Mutational analysis of a nanobody designed against a CENP-V/GFA domain-containing protein

Target, a CENP-V/GFA domain-containing protein (possibly one domain of it): MIKQVGDTQIREKHLASCHCGAVVLELYLPNGIVNPRRCNCSMCRRRGAIAASVPLAGLKILKGQDALRQYQFNTCTAKHFFCGNCGIYTHHQRRSNPAEFGYNLGCLEGVDPFLLGEIPVCDGVNHPSDHKATPTN

Starting nanobody (VHH): QVQLVESGGGLVQAGDSLRLSCAASGRTSIIFEMGWFRQAPGKERERVASIRSFSGITDYADSVKGRFTISRDNAKRTLYLQMNTLKPEDTAVYYCAAEDIYLDDYWGQGTQVTVSS

Here is the predicted structure of the unmutated complex.
Amino acid sequence: MIKQVGDTQIREKHLASCHCGAVVLELYLPNGIVNPRRCNCSMCRRRGAIAASVPLAGLKILKGQDALRQYQFNTCTAKHFFCGNCGIYTHHQRRSNPAEFGYNLGCLEGVDPFLLGEIPVCDGVNHPSDHKATPTN
Amino acid sequence: QVQLVESGGGLVQAGDSLRLSCAASGRTSIIFEMGWFRQAPGKERERVASIRSFSGITDYADSVKGRFTISRDNAKRTLYLQMNTLKPEDTAVYYCAAEDIYLDDYWGQGTQVTVSS
């Protein structure tokens, strides 16, 4: 759990936004940044984001519900959201744990992703076929 | 806690320019967005202009586009509103506001701008 990045303390409520400002989220982070990760699957490799986890109730769209676009692929179980104006991925509903959103740490306001330490890479290419056993975290 | 203090208001004639300043002082928080709001007598407070701290993206109410310019000087911790081609309809109390990355809002006390015809 990460409670501080550089000079920025992580508190219970945090703003996140896309680049153009059309999409603004409130994140409820009582335990700070939880499960920060990269993934090497086809989608994640292309977007290059560091993601973290939050319960579904811990992510609230303050602005831009109408600007959000959704993308799904393969089994159509994970939902990936991005700003339709600037293209920035903001959050996704996790396939491995559908009670959670993943969110783009690059959207977390006041947090510099280059000041994050080592970030684990989850193996999305060789994901275990046993879907009930081990979600990434 | 952040304190915001506006200055630069006054009485001017239609067509004149004014520059409002908003000085931020006190305990520093990481600011996400700053802006100017105004409230005319008998009307609801309305957003005039805003600027995002990290991206610098600005937004303006339609009634002031092309006439007003928001800017900031980070070294002086000061927000500005350059108001050109003022109209009697711009008469209002102008408020400086800020929102930090934790969703806390801060407001100034306001400065009166009066534009005579």

The site spanned a target strand carrying Lys13, His14 and Leu15, the following loop from Cys18 to Ala22, and nearby residues including Gln9, Arg11, Lys63 and Glu109. Of the nanobody's binding loops, CDR3 lay along the strand, CDR2 faced the loop, and CDR1 placed Phe32 against target Leu15 and Glu109. Residues were numbered sequentially along each chain, not by an antibody scheme. All complexes were modeled, and all binding outcomes were predicted from those models rather than measured.

1. Glu33→Ala/Arg52→Tyr/Ile57→Phe/Glu99→Leu was predicted to stabilize the complex relative to the starting design. In CDR2, Arg52 had hydrogen-bonded to the backbone of target Gly21 while lying near the similarly charged Lys63; Tyr52 bonded to that lysine instead. Phe57 kept the contact with target Cys20, and binder Ser55 gained one with target His19. In CDR3, Leu99 replaced a carboxylate against target Leu15, plausibly a better match for a nonpolar surface. Position 33 in CDR1 made no stable contact before or after. No single mutation could be credited, and all were carried forward as the current lead.

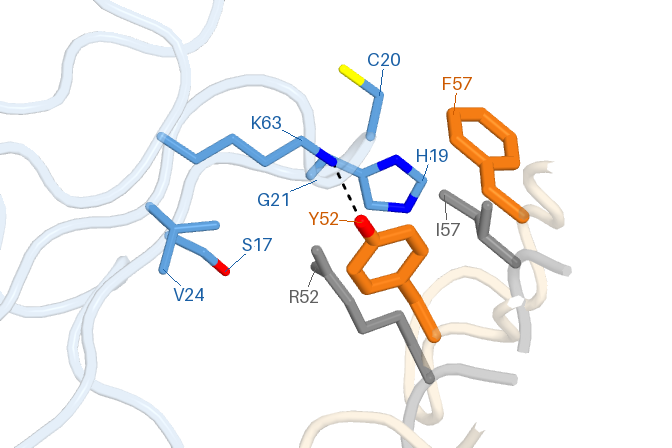
Arg52→Tyr and Ile57→Phe near target Cys20, Gly21 and Lys63, with old side chains in gray, new ones in orange and target residues in blue. The close-ups each come from a single predicted structure, whose polar contacts are dashed; some don't hold up in repeat predictions, and the text doesn't count them.

2. Phe54→Arg/Ser55→Gly left predicted affinity essentially unchanged. Where Phe54 of CDR2 had rested against target Glu109, Arg54 formed a salt bridge to it, hydrogen-bonded to target Ser17 and the Cys18 backbone, and touched His19. Gly55 lost the serine's contact with that histidine. The new polar bonds may only have repaid the cost of removing water from charged groups. The current lead was retained.

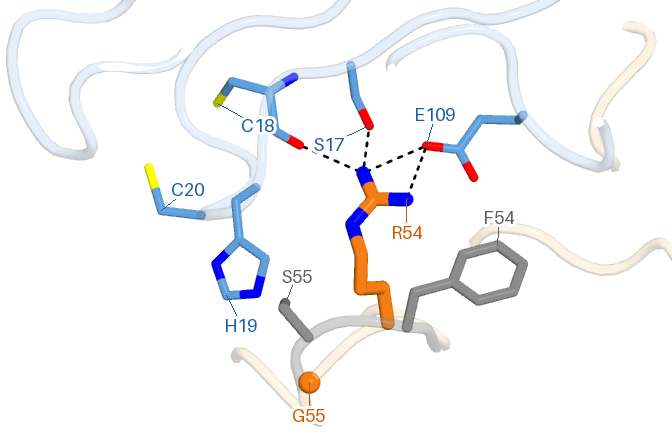
Phe54→Arg and Ser55→Gly beside target Ser17, Cys18, His19 and Glu109.

3. Phe32→Ile/Ile101→His/Tyr102→Gln/Leu103→Tyr was computed to be strongly unfavorable. In the current lead, Phe32 covered target Leu15, Ser17, Val24 and Glu109. In CDR3, Ile101 paired its backbone with target Leu15, Tyr102 lay against target Arg11 and His14, and Leu103 contacted target Lys13 through Leu15 and Glu26. The variant could not be placed reliably, so its contacts were unknown, although reshaping so much of this patch probably spoiled the fit.

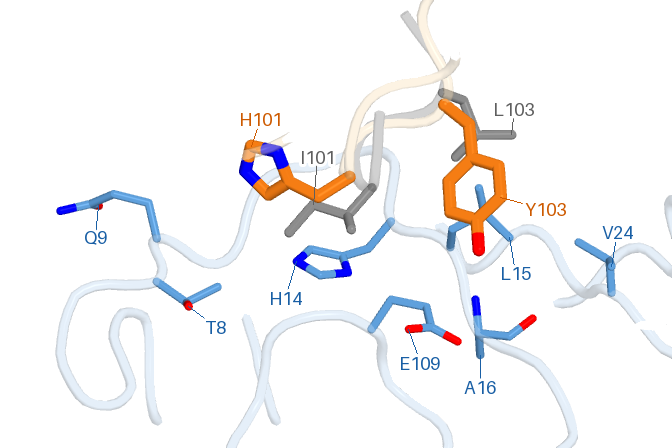
Leu103→Tyr and Ile101→His laid onto the earlier design's pose, with target Gln9, His14, Leu15 and Glu109.

4. With Ser53→Gly/Ser55→Gly, predicted affinity was higher. Ser55 had only rested against target His19, whereas Gly55 made a backbone-to-backbone hydrogen bond with it. Binder Phe57 gained a similar bond to target Cys20 and a contact with Gly21. Binder Tyr52 now touched target Lys63 without a hydrogen bond, and binder Ile101 lost contact with target His14. Position 53 had no steady partner in either design. Glycine permits backbone angles that other residues disfavor, which may have let CDR2 align with the target loop, although Gly55 had not done so alongside Ser53 and Arg54 in round 2. This variant became the current lead.

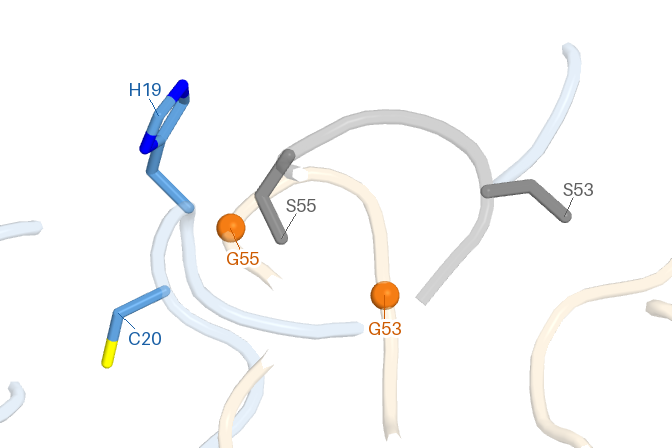
Ser55→Gly and Ser53→Gly next to target His19 and Cys20.

5. Phe32→Leu/Phe57→Ile/Leu99→Phe/Tyr102→Val was predicted to destabilize the complex severely. Each binding loop lost an aromatic ring, including that of Phe57, a residue that had lain against target Gly21, Ala22 and Lys63. Position 99, beside target Leu15, became bulkier. No dependable binding geometry emerged, so the loss of broad ring surfaces remained only a possible cause.

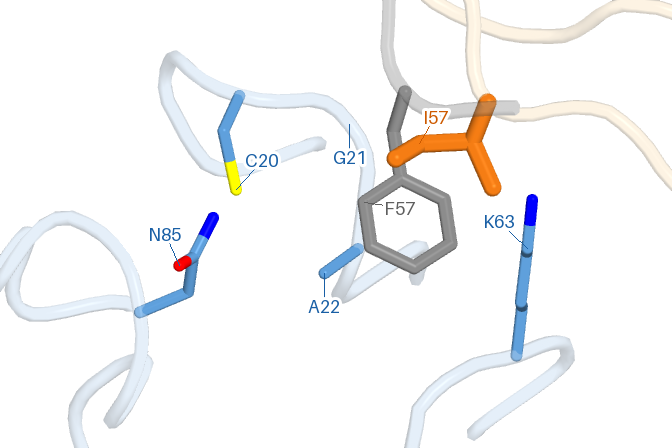
Phe57→Ile with target Cys20, Gly21, Ala22 and Lys63.

6. Predicted affinity was lower for Tyr52→Arg/Phe57→Thr. Arg52 stayed against target Gly21 and added hydrogen bonds to target Ser17 and the His19 backbone, plus a salt bridge with Glu109. Thr57, however, only grazed target Cys20, and the backbone bonds from binder positions 55 and 57 disappeared. The arginine's new interactions apparently did not make up for the looser fit against the target loop.

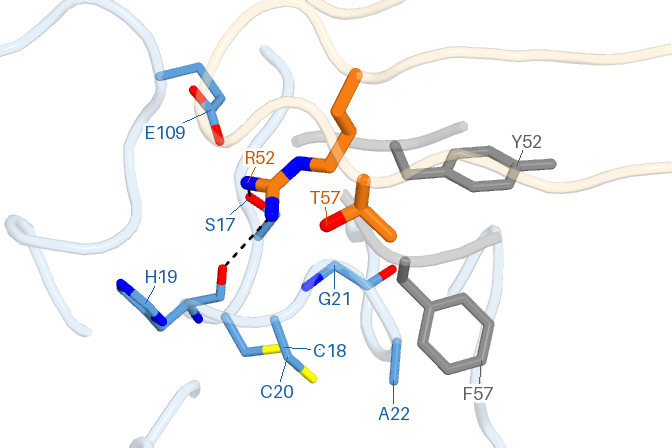
Tyr52→Arg and Phe57→Thr among target Ser17, His19, Cys20, Gly21 and Glu109.

7. Asp59→Leu/Tyr102→Glu was computed to be highly unfavorable. Asp59 in CDR2 had only brushed target Lys63, while Tyr102 had hydrogen-bonded to the backbone of target Gln9 and lain against Arg11 and His14. Glutamate might seem a natural partner for that arginine, but it lacks both the ring and the hydroxyl donor. The tyrosine's loss was the likelier cause, though the variant's placement was too uncertain to check.

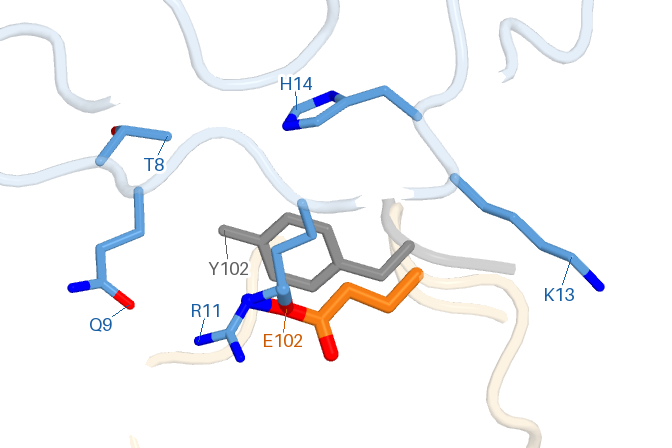
Tyr102→Glu near target Gln9, Arg11 and His14.

8. Phe57→Gln/Asp59→Trp/Asp100→Glu/Asp104→Trp gave a much lower predicted affinity. The aspartates had been peripheral, making glancing contact with target Lys63, Leu15 and Arg11, respectively, whereas Phe57 had been seated on the target loop. The model settled on no reliable arrangement. A flexible amide may have been a poor substitute for the ring, and the bulky tryptophans may have crowded the rim.

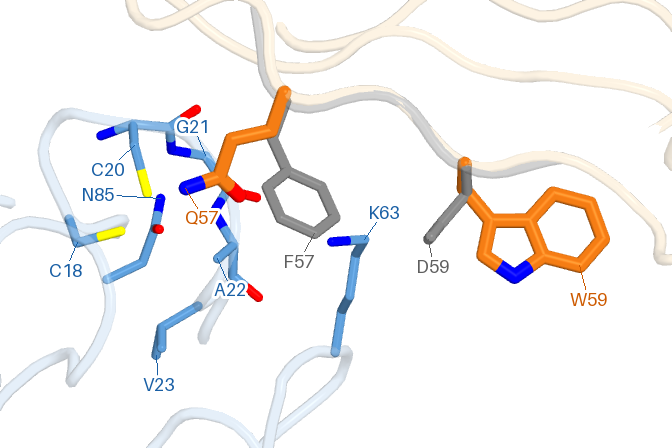
Phe57→Gln and Asp59→Trp superimposed on the earlier design's pose, with target Cys20, Gly21, Ala22 and Lys63.

9. Ile101→Leu/Tyr102→Arg was predicted to destabilize the complex greatly. These CDR3 positions had hydrogen-bonded to the backbones of target Leu15 and Gln9, respectively. Leucine moves the side-chain branch away from the backbone and favors strand geometry less than isoleucine, while Arg102 would bring positive charge toward target Arg11. Either could have contributed, but no trustworthy model of the bound variant was obtained.

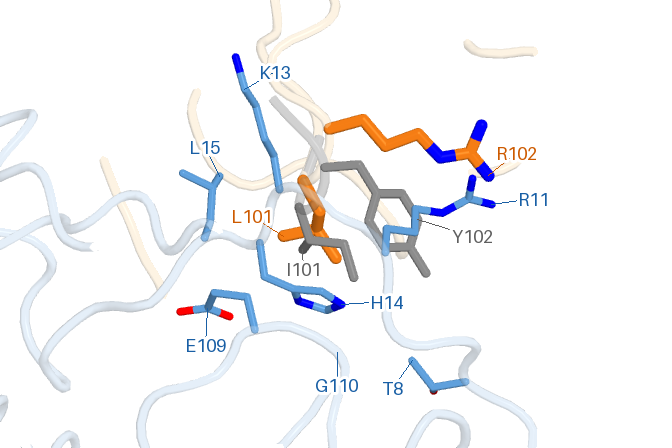
Ile101→Leu and Tyr102→Arg alongside target Arg11, His14, Leu15 and Glu109.

10. For Phe32→Leu/Gly56→Thr, predicted affinity was far lower. Phe32 had spread across target Leu15, Ser17, Val24 and Glu109, while Gly56 had scarcely reached target Cys20. Leucine may have covered the patch less fully, or threonine may have restricted the CDR2 backbone. With the variant's orientation unresolved, these explanations could not be separated.

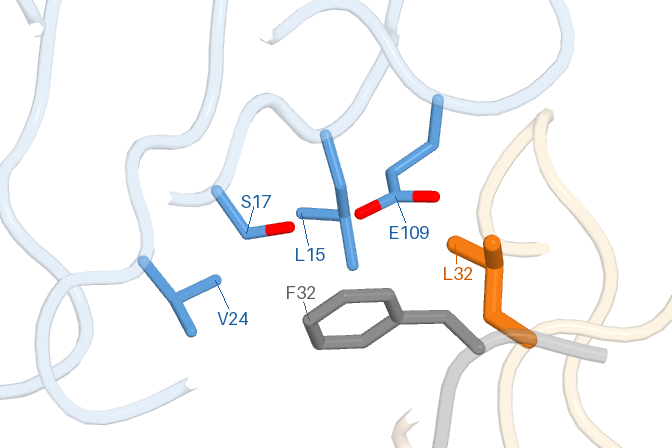
Phe32→Leu facing target Leu15, Ser17, Val24 and Glu109.

11. Tyr52→Lys/Phe57→Ile was computed to be very unfavorable. Lys52 hydrogen-bonded to the backbone of target Gly21, but put a positive charge near target Lys63 without the tyrosine's packing there. Ile57 touched only target Cys20 and no longer paired with its backbone. As in round 6, a smaller, branched residue at position 57 accompanied reduced coverage of the loop, which suggested a role for the ring.

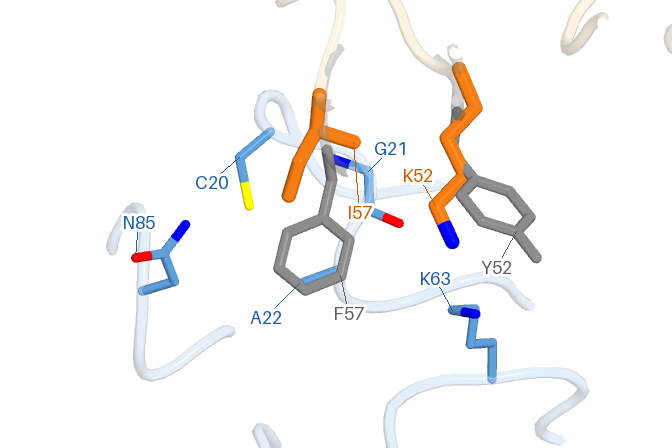
Phe57→Ile and Tyr52→Lys near target Cys20, Gly21, Ala22 and Lys63.

12. Asp100→Glu/Ile101→Thr was predicted to be strongly destabilizing. Asp100 had made only marginal contact with target Leu15, whereas Ile101 had paired with that residue's backbone and leaned on target Glu109. Threonine keeps isoleucine's branching but is smaller and more polar, so nonpolar bulk may have mattered. The variant had no well-defined position on the target, and an effect of Glu100 could not be excluded.

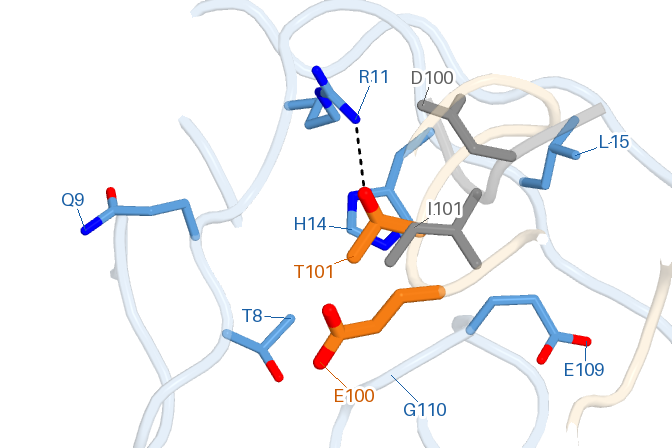
Ile101→Thr and Asp100→Glu with target His14, Leu15 and Glu109.

13. Tyr52→Glu/Phe57→Tyr/Asp100→Leu/Ile101→Leu lowered predicted affinity sharply. Tyr52 and Phe57 had both contacted target Gly21 and Lys63, and Ile101 had tied CDR3 to the target strand, so both halves of the interface were altered. Glu52 could in principle have attracted target Lys63, but the modeled complex was too uncertain to show this or to explain the decline.

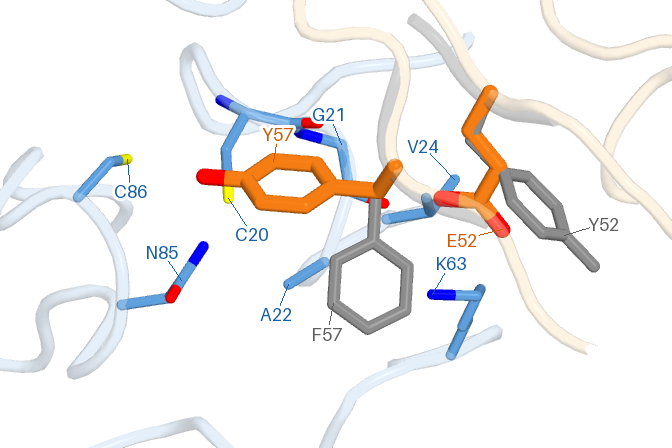
Phe57→Tyr and Tyr52→Glu overlaid on the earlier design's pose, with target Cys20, Gly21, Ala22 and Lys63.

14. Gly55→Met/Asp100→Leu was computed to be strongly unfavorable. Met55 lay against target His19 but lacked the glycine's backbone bond. Binder Phe54 lost its own contact with that histidine, and binder Phe57 lost its bond to target Cys20 and its contact with Gly21. Leu100, like the aspartate, hardly touched target Leu15, and binder Arg27 came near the like-charged target Arg11. The losses clustered in CDR2, suggesting that a long side chain at position 55 disturbed the backbone pairing.

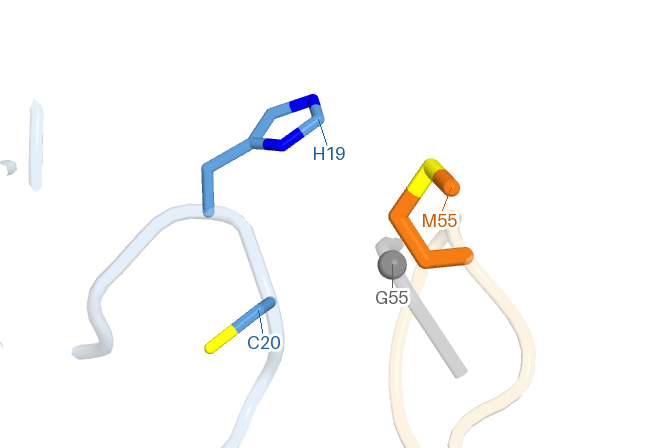
Gly55→Met beside target His19 and Cys20.

15. Predicted affinity was much lower with Tyr52→Phe/Gly55→Gln/Ile101→Leu/Tyr102→Phe. Gln55 hydrogen-bonded to target His19, but the backbone pairing at binder positions 55 and 57 was again lost, as was contact between Phe57 and target Ala22. Phe52 retained target Gly21 but not Lys63. In CDR3, Leu101 reproduced the isoleucine's contacts, and Phe102 stayed against target Arg11 and His14 but, having no hydroxyl, lost the bond to Gln9. The missing hydrogen bonds in either loop could have been responsible.

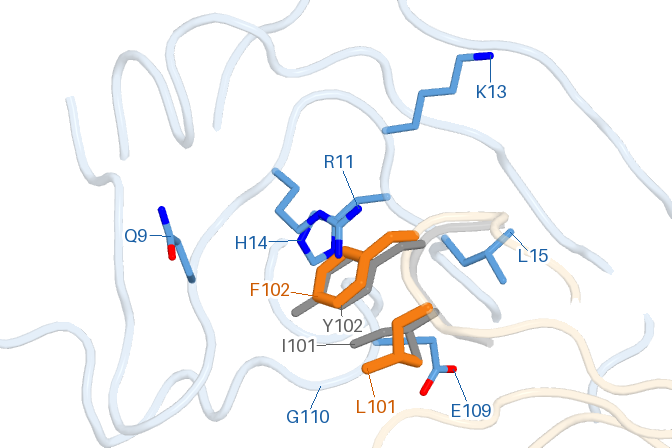
Ile101→Leu and Tyr102→Phe near target Gln9, Arg11, His14, Leu15 and Glu109.

16. Phe32→Met/Phe57→Tyr/Asp100→Tyr/Leu103→Ala was predicted to destabilize the complex severely. The nanobody shifted, and Tyr100, at a formerly peripheral position, took over from Ile101 the backbone pairing with target Leu15. CDR1 gained backbone hydrogen bonds to target Glu109 and Gly110, but Met32 lacked the phenylalanine's packing. Ala103 gave up the leucine's strand contacts and merely skimmed target Arg11, and binder Leu99 left target Leu15. Tyr57 remained on the target loop, although CDR2 lost its backbone pairing. The new contacts apparently could not replace those surrendered.

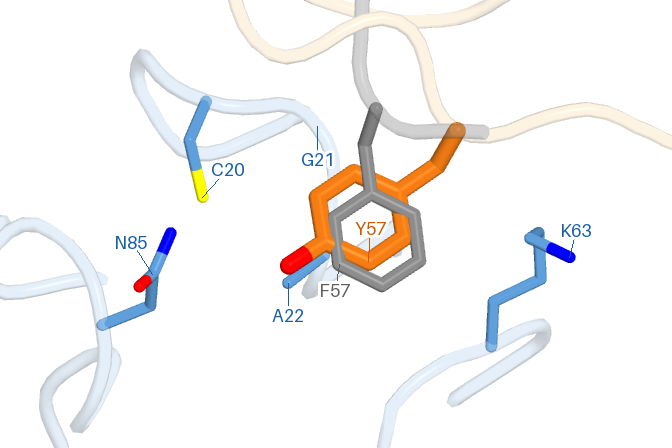
Phe57→Tyr with target Cys20, Gly21, Ala22 and Lys63.

17. Tyr52→Arg/Phe54→Pro was computed to be favorable relative to the current lead, still that of round 4. Arg52 kept the tyrosine's packing against target Gly21 and Lys63 and added hydrogen bonds to the Gly21 and Ala22 backbones. Pro54 rested on target His19 as the phenylalanine had, and may have stiffened CDR2 in a suitable shape. The gain came even though binder Arg52 and Arg27 lay near the like charges of target Lys63 and Arg11, and binder Phe57 no longer touched that lysine. Unlike in round 6, the arginine was accompanied by Phe57. The mutations' separate effects were unresolved, and both were kept.

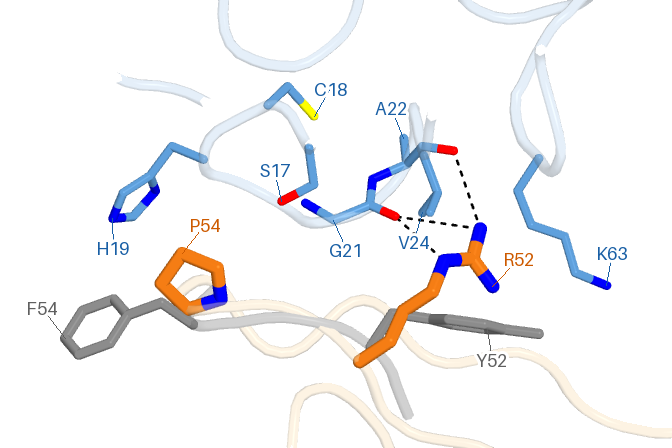
Tyr52→Arg and Phe54→Pro among target His19, Gly21, Ala22 and Lys63.

The round 17 design was the best overall, with a predicted affinity far above that of the starting nanobody and a confidently modeled interface. It carried Glu33→Ala/Ser53→Gly/Phe54→Pro/Ser55→Gly/Ile57→Phe/Glu99→Leu, position 52 having returned to arginine.

Final nanobody: QVQLVESGGGLVQAGDSLRLSCAASGRTSIIFAMGWFRQAPGKERERVASIRGPGGFTDYADSVKGRFTISRDNAKRTLYLQMNTLKPEDTAVYYCAALDIYLDDYWGQGTQVTVSS

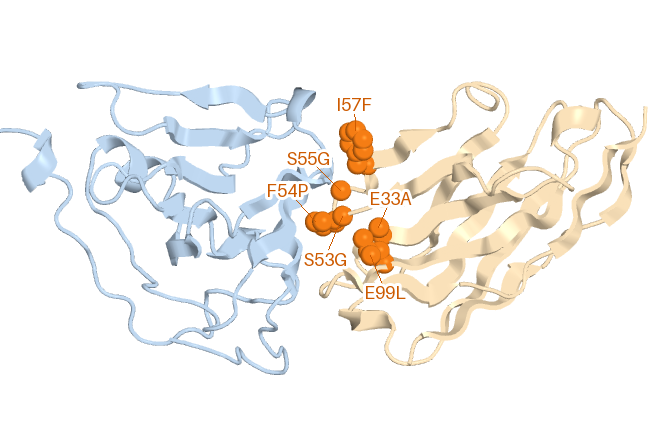
The whole final complex, with the target in pale blue, the binder in pale orange and side chains that differ from the start as orange spheres.

The predictions favored a binder that paired its backbone with both the target strand and the adjoining loop, and surrounded those bonds with well-fitted, largely nonpolar side chains. Because every round combined mutations, preferences at individual positions remained inferences. Around target Leu15, the favored binder residues were aromatic Phe32 and aliphatic Leu99, Ile101 and Leu103, with Tyr102 offering a ring to target Arg11 and His14 and a hydroxyl to the Gln9 backbone. Along target His19 to Ala22, they were Phe57, glycines at positions 53 and 55, and the hydrogen-bond donor Arg52 together with Pro54.

The predictions disfavored variants that placed a long side chain at binder position 55 or replaced Phe32, Phe57 or any residue from Asp100 to Leu103, even conservatively. Added salt bridges to target Glu109 brought no net predicted gain in the variants that formed them, while nearby like charges could be tolerated. Packing and backbone hydrogen bonds therefore appeared more worth preserving on this surface than charge pairing.